The nanobody covered a largely helical surface of a bacteriocin immunity protein from Thermoprotei, where aromatic and aliphatic side chains lay among charged and polar ones. All structures and outcomes described here were computed, and none was tested by experiment.

Target sequence: MNSLEKKKNEIIRLIDDSKQNGRKIAFYSDPLVVEILDKIYELWEKNNREGIPLDYASPDQIDVLYNLALKYSRVSDSEAWALYLRRTVYGTEKENESKNKKSRLRSFLRFI

Starting nanobody: EVQLVESGGGLVQAGGSLRLSCVASGITGFRWIMAWYRQPPGNERDWVATIVLASTFYADSVKGRFTVSRDNAKNTLYLQMNSLEPEDTATYYCWDLKNRIWGQGTLVTVSS

A model of the two together, with the target as the first chain:
């Protein structure tokens, strides 16, 4: 098994096979993970869903995902949940507020 | 452009059940994280449930009574609500992390 295939298997083992739900939610909510997975999922769909989405990632994308998988494997459940909430609530408030302003940002920043 | 449309809300007696649906239209690709929120009359939007791939997470107030699920072939998110209580009265919204958008909401009224 080559180095790239080992990294793909490690990403799966660290994140999808983990019994720690917190690392899953933190990993999949990371903006860079979302960006990469969206691109490779689109390629996977275009190729009739043959294989797995990670088969459509470049070596550089695999390296990024692998390093992020390692990062989130070291995060406690409480830290993971806090990261998720900041990404979800702040992102939602910011996008809705792109048409409507500052007061929500102030509240969110106090929370972080 | 992606749009989310909730449906299945209505008036139901306490102890009853409802199934909400959220259909994503104009989508391409896979939905990594989707969630249900609710807004009780005169209150802020509260988190209800989140689905991350196959993993599910619930607010304590609904745990054991509500079930979130997803049909990727239909691009539809579901919320099965059992043992409904008057305190569950709210407008229910689905939310999509990838596109950071809300649906229009569907009203659930639980009468005693």
């Amino acid at each position: 098994m080559n180095s790239l295939e080992k990294k793909k298997n490690e990403i799966i083992r660290l994140i999808d096979d983990s019994k720690q739900n917190g690392r899953k939610i933190a990993f999949y909510s990371d903006p860079l993970v979302v960006e990469i997975l969206d691109k490779i999922y689109e390629l996977w769909e275009k190729n009739n869903r043959e294989g797995i989405p990670l088969d459509y990632a470049s070596p550089d994308q695999i390296d990024v995902l692998y390093n992020l998988a390692l990062k989130y494997s070291r995060v406690s459940d409480s830290e993971a949940w806090a990261l998720y909430l900041r990404r979800t609530v702040y992102g939602t408030e910011k996008e809705n507020e792109s048409k409507n302003k500052k007061s929500r940002l102030r509240s969110f920043l106090r929370f972080i | 452009e992606v749009q989310l449309v909730e449906s299945g809300g209505g008036l139901v007696q306490a102890g009853g059940s409802l199934r909400l649906s959220c259909v994503a239209s104009g989508i391409t690709g896979f939905r990594w994280i989707m969630a249900w929120y609710r807004q009780p009359p005169g209150n802020e939007r509260d988190w209800v449930a989140t689905i991350v791939l196959a993993s599910t997470f619930y607010a304590d107030s609904v745990k054991g009574r509500f079930t979130v699920s997803r049909d990727n072939a239909k691009n539809t998110l579901y919320l099965q609500m059992n043992s409904l209580e008057p305190e569950d009265t709210a407008t229910y919204y689905c939310w999509d992390l990838k596109n950071r958008i809300w649906g229009q909401g569907t009203l659930v009224t639980v009468s005693s």

Residues were numbered sequentially along each chain, without an antibody numbering scheme. Each round mutated the best design so far, termed the reference, and was compared with it.

The first round combined L53→F in CDR2 with K98→R in CDR3 and was expected to make little difference. The phenylalanine kept the contact with target Y28 and reached Y41, while arginine preserved the salt bridge to target D38. Binder I33 lost contact with target Y84. The starting design remained the reference.

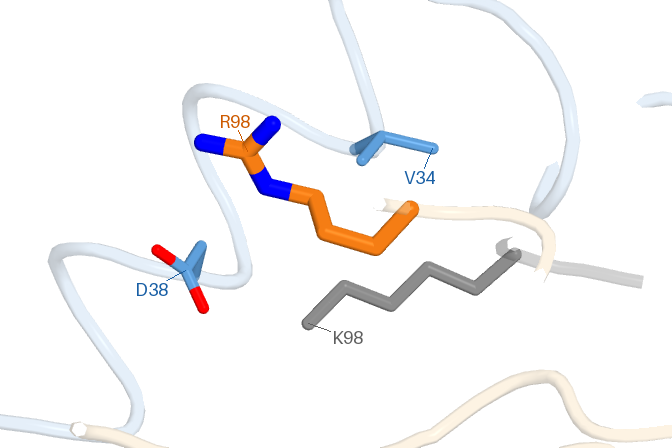
K98→R beside target V34 and D38, with the old side chain in gray, the new one in orange and target residues in blue. In every panel, a dashed line is a polar contact in that particular model; some don't hold up in repeat predictions, and the text doesn't count them.

In round 2, F57→D in CDR2 was expected to hurt. The ring had rested on target N21, I25 and W81, and the variant could not be placed reliably. A small, charged side chain was probably a poor cover for this partly hydrophobic patch.

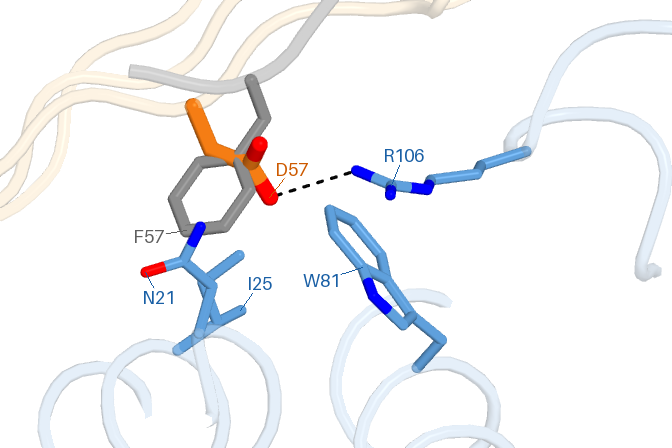
F57→D with target N21, I25 and W81.

Round 3 paired G29→S in CDR1 with L53→F, and together they were expected to help. Binder F53 again spanned target Y28 and Y41, whereas the serine only grazed target D38. The pose shifted, letting framework Y37 pack against and hydrogen-bond to target T88, although binder S55 lost its hydrogen bond to target K24. Neither mutation was isolated, and both entered the reference.

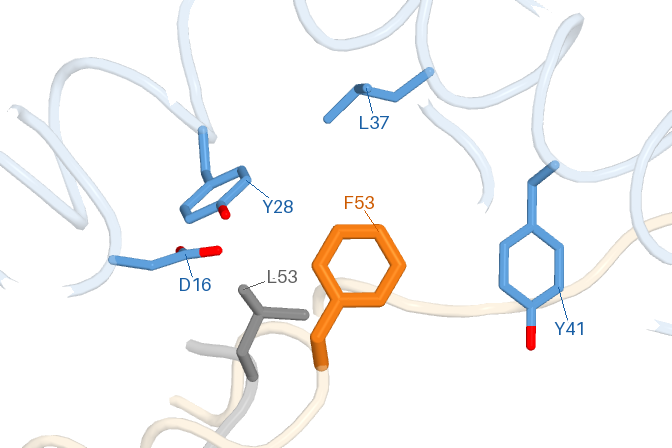
L53→F near target Y28, L37 and Y41.

L97→H in CDR3, tested in round 4, was expected to hurt. Leucine had packed on target S29 and Y84, but histidine lay against target R87. The accompanying shift broke the hydrogen bond from binder Y37 to target T88 and parted binder W32 from target Y28, which may explain the cost.

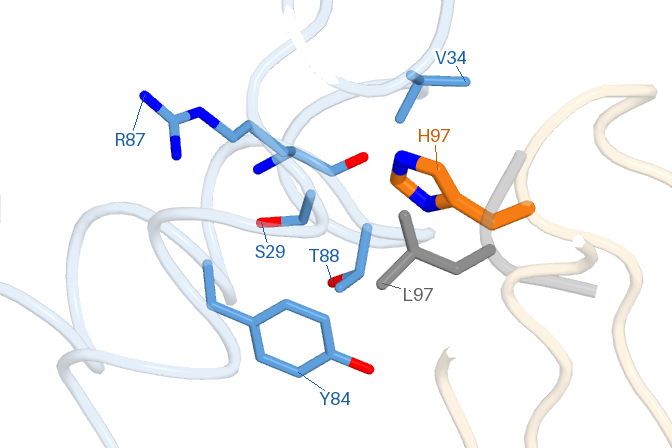
L97→H among target S29, Y84, R87 and T88.

Round 5 introduced L97→K, which was expected to hurt badly. No dependable pose emerged. Lysine may have brought a full positive charge too close to target R87 while giving up the leucine's packing.

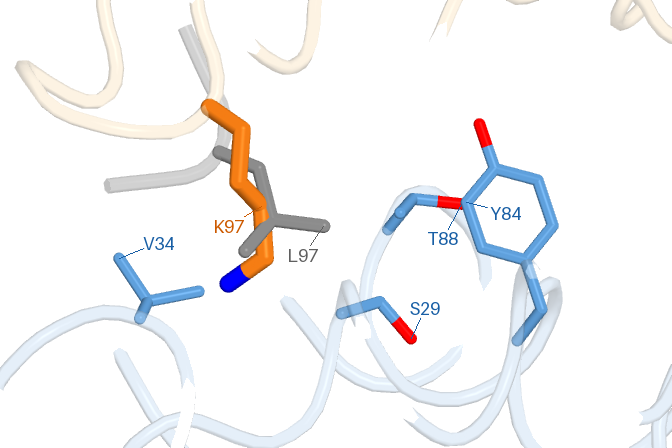
L97→K with target S29, V34, Y84 and T88.

With T50→R in CDR2, round 6 was expected to hurt severely. Threonine had packed on target I25 and hydrogen-bonded to Y84. The arginine variant had no reliable pose, plausibly because this site could not accommodate a long, charged side chain.

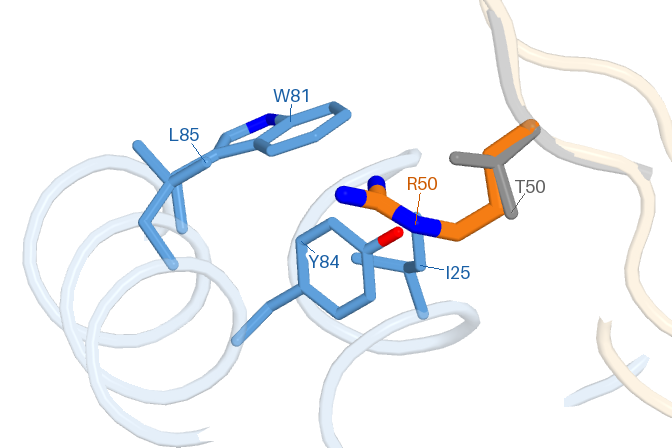
T50→R laid onto the earlier design's pose, with target I25, W81, Y84 and L85.

Round 7 brought together S29→L and I33→K in CDR1 with F53→Y, a set expected to hurt greatly. Binder I33 had rested on target S29, and F53 on target Y28 and Y41, but the variant's placement was uncertain. Burying the lysine was one possible cause, though none of the mutations was tested alone.

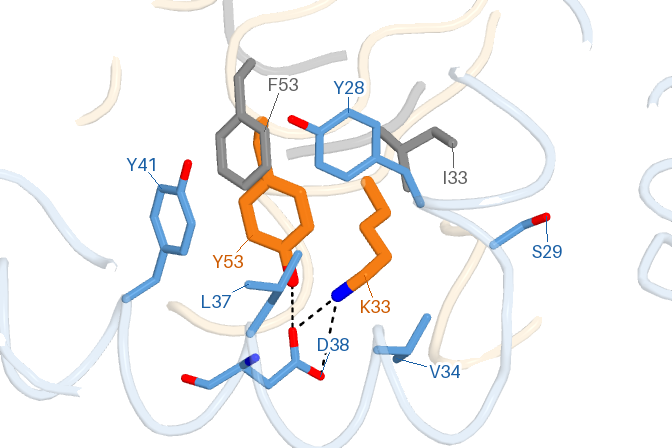
F53→Y and I33→K near target Y28, S29, L37 and Y41.

In round 8, F30→D in CDR1 was expected to hurt considerably. The ring had packed on target Y41, and no trustworthy pose was found without it. Aspartate may also have been repelled by nearby target D38 and E45.

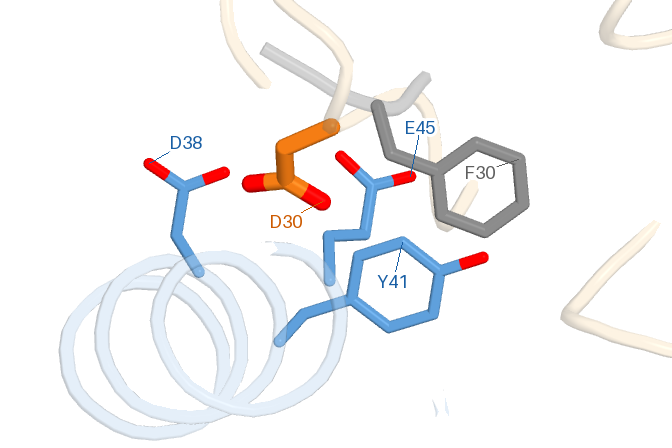
F30→D laid onto the earlier design's pose, with target D38, Y41 and E45.

Round 9 added hydroxyl groups through F53→Y and F57→Y, and this was expected to hurt. In a shifted pose, binder Y53 left target Y41 and only brushed Y28 and P53. Binder Y57 kept target N21 but exchanged K24 and I25 for W81. Poorer packing at either position could have been responsible.

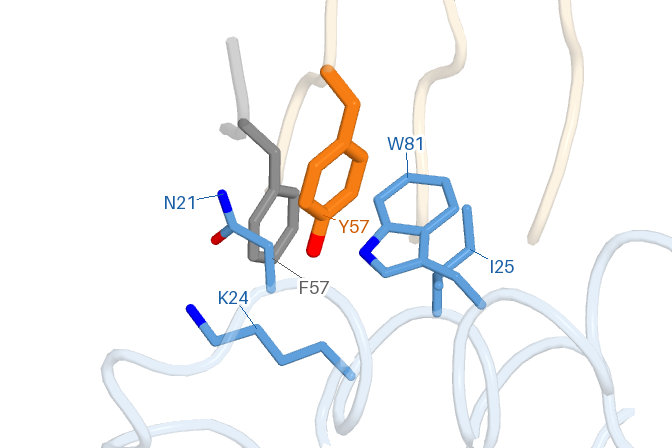
F57→Y beside target N21, K24, I25 and W81.

S55→D in CDR2, the mutation of round 10, was expected to help. Serine had made only marginal contact with target K24, whereas aspartate formed a salt bridge with it. This charge pairing was the likely source of the gain, and D55 was carried forward.

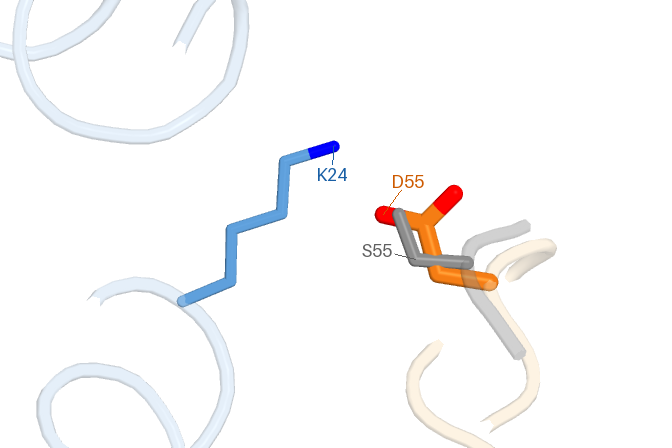
S55→D next to target K24.

Round 11 combined W32→Y in CDR1 with D55→N and L97→H, and was expected to hurt. Binder Y32 kept target V34 and reached D38 but lost Y28 and L37. Binder N55 traded the salt bridge for a hydrogen bond and packing with target Y28, and H97 again moved to target R87. The shift also separated binder Y37 from target T88.

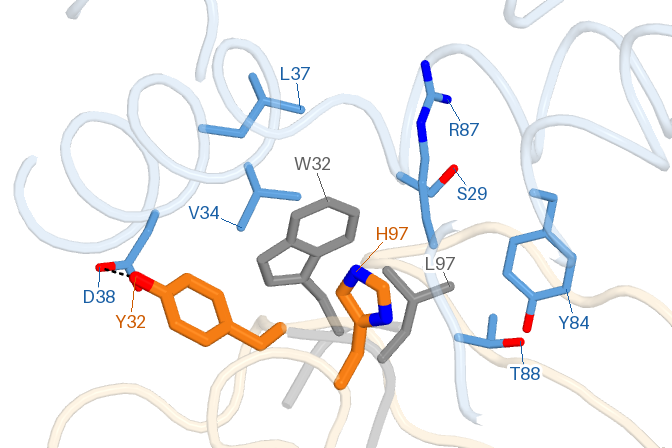
W32→Y and L97→H with target S29, V34, L37, D38 and R87.

Alone, in round 12, W32→Y was expected to hurt. Tryptophan had covered target Y28, V34 and L37, of which the smaller ring retained only V34. Framework packing on target Y84 and T88 also disappeared, suggesting that tyrosine supported this particular pose less well.

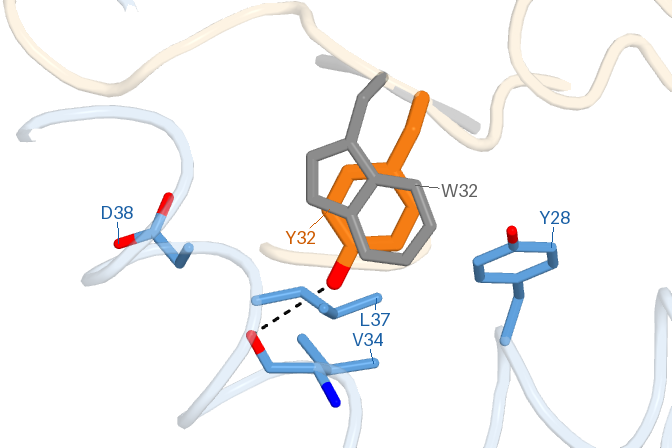
W32→Y facing target Y28, V34, L37 and D38.

Round 13 joined W32→Y to F53→M and D55→N, a combination expected to help. The pose shifted, and binder Y32 now packed on target Y28, V34, L37 and D38 while hydrogen-bonding to the backbone of Y28. Methionine preserved the contacts with target Y28 and Y41. The salt bridge to target K24 vanished and binder F30 left target Y41, but binder R31 paired with target E45. The tyrosine's fit apparently depended on its neighbors, and all three mutations were retained.

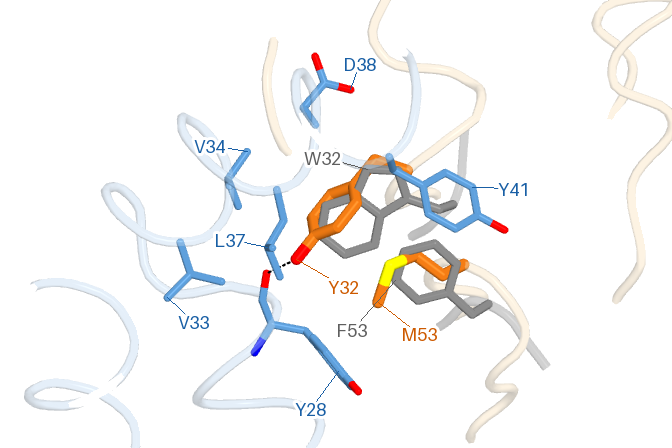
W32→Y and F53→M near target Y28, V34, L37, D38 and Y41.

F30→N and L97→H, made together in round 14, were expected to hurt substantially. Neither side chain at binder position 30 held a steady contact. Histidine replaced the leucine's light contacts with packing on target R87, and the shift cost binder Y32 its hydrogen bond and packing with target Y28, perhaps the more important loss.

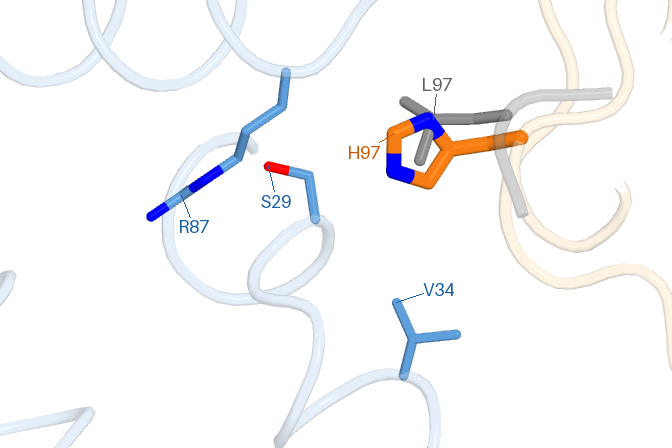
L97→H with target S29, V34 and R87, the old binder laid onto the new pose.

In round 15, Y32→F with T50→N was expected to hurt a great deal. Lacking the hydroxyl, binder F32 made no hydrogen bond and held only target L37 and D38. Binder N50 still hydrogen-bonded to target Y84 but no longer packed on it or on I25. As the pose moved, framework W47 left target Y84 and L85, and framework R45 approached the like-charged target R104. The mutations' separate effects were unknown.

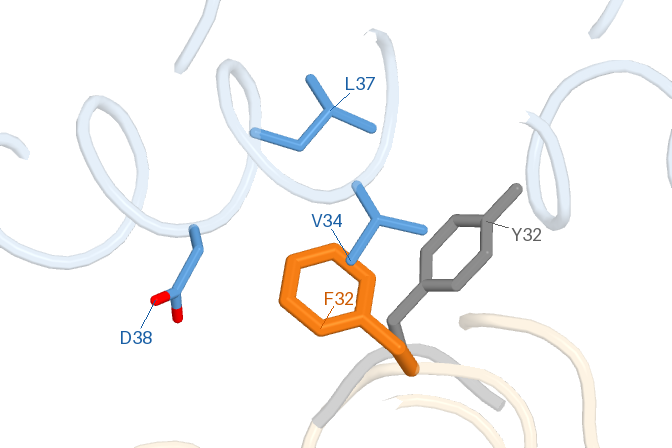
Y32→F with target V34, L37 and D38, the old binder laid onto the new pose.

Round 16 comprised I33→L, A54→D in CDR2 and L97→H, which together were expected to help. Binder L33 kept the packing on target S29, and D54 formed a salt bridge with target R49 where alanine had only skimmed Y41. In the shifted pose, binder H97 packed on target S29 and hydrogen-bonded to its backbone instead of lying against R87. The new polar interactions probably contributed, although no single mutation could be credited. This variant became the reference.

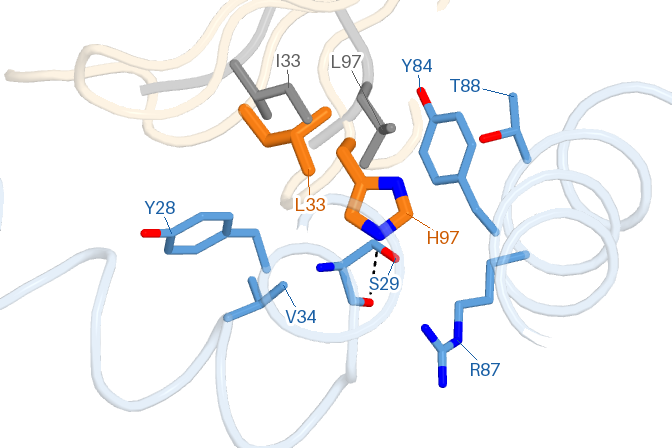
L97→H and I33→L near target Y28, S29, Y84 and R87.

Three CDR1 mutations in round 17, S29→N, F30→M and A35→P, were expected to hurt. Binder N29 and M30 made only glancing contacts with target E42 and Y41, respectively, and proline lost the alanine's faint contact with target Y84. The pose moved, perhaps because proline constrained the backbone, pulling binder H97 from target S29 and binder W95 from target T88.

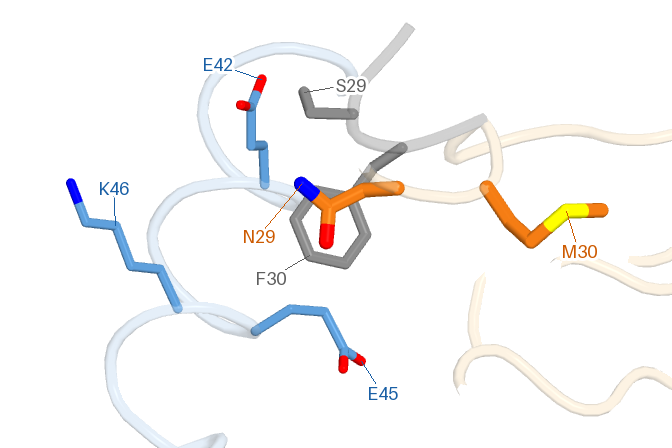
S29→N and F30→M near target E42, E45 and K46.

Round 18 tested F57→Y alone, and it was expected to hurt heavily. Both rings packed on target N21, K24 and I25. Binder W47 lost target L85 and binder D54 came near the like-charged target E45, but the contacts did not clearly explain so large an effect.

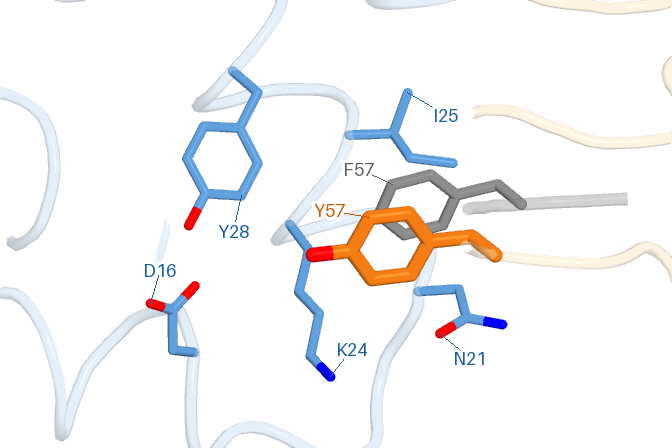
F57→Y with target N21, K24, I25 and Y28.

In round 19, F30→K, Y32→R and F57→L were expected to hurt severely. Binder K30 barely reached target E45, R32 held none of the tyrosine's contacts, and L57 lost target I25. The pose shifted and the salt bridge to target R49 broke, so the damage was probably spread across the interface.

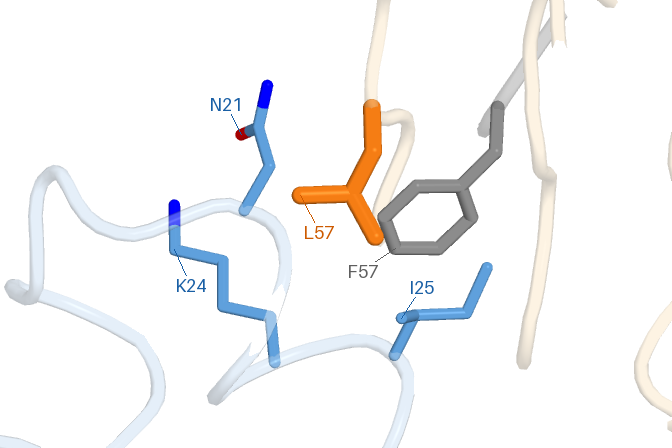
F57→L beside target N21, K24 and I25.

The best design overall came from round 16 and differed from the start by G29→S, W32→Y, I33→L, L53→M, A54→D, S55→N and L97→H. It was predicted to be far better than the starting nanobody, with a confidently modelled interface.

Final nanobody: EVQLVESGGGLVQAGGSLRLSCVASGITSFRYLMAWYRQPPGNERDWVATIVMDNTFYADSVKGRFTVSRDNAKNTLYLQMNSLEPEDTATYYCWDHKNRIWGQGTLVTVSS

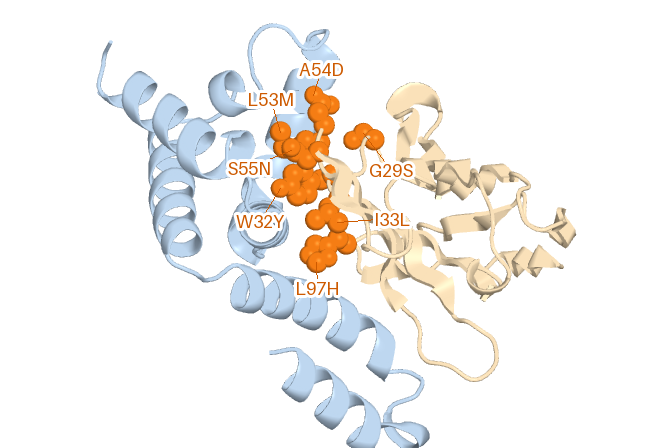
The final complex, with the target in pale blue, the binder in pale orange and side chains that differ from the start as orange spheres.

Overall, the predictions favored hydrophobic packing supported by well-placed polar interactions. Binder position 57 called for phenylalanine over target I25, position 50 for threonine against target Y84, and position 53 for methionine or phenylalanine across target Y28 and Y41. Tyrosine at binder 32 and histidine at 97 were favored only in combinations that let them hydrogen-bond to the target backbone at Y28 and S29, respectively. Aspartate at binder 54 or 55 suited target R49 or K24, and a basic residue at 98 complemented target D38. Binder Y37, W47, W95 and W102, never mutated, covered the target helix from W81 to T92. The predictions argued against aspartate or tyrosine at binder 57, aspartate at 30, arginine at 50 and lysine at 97, and against combinations that turned H97 toward target R87.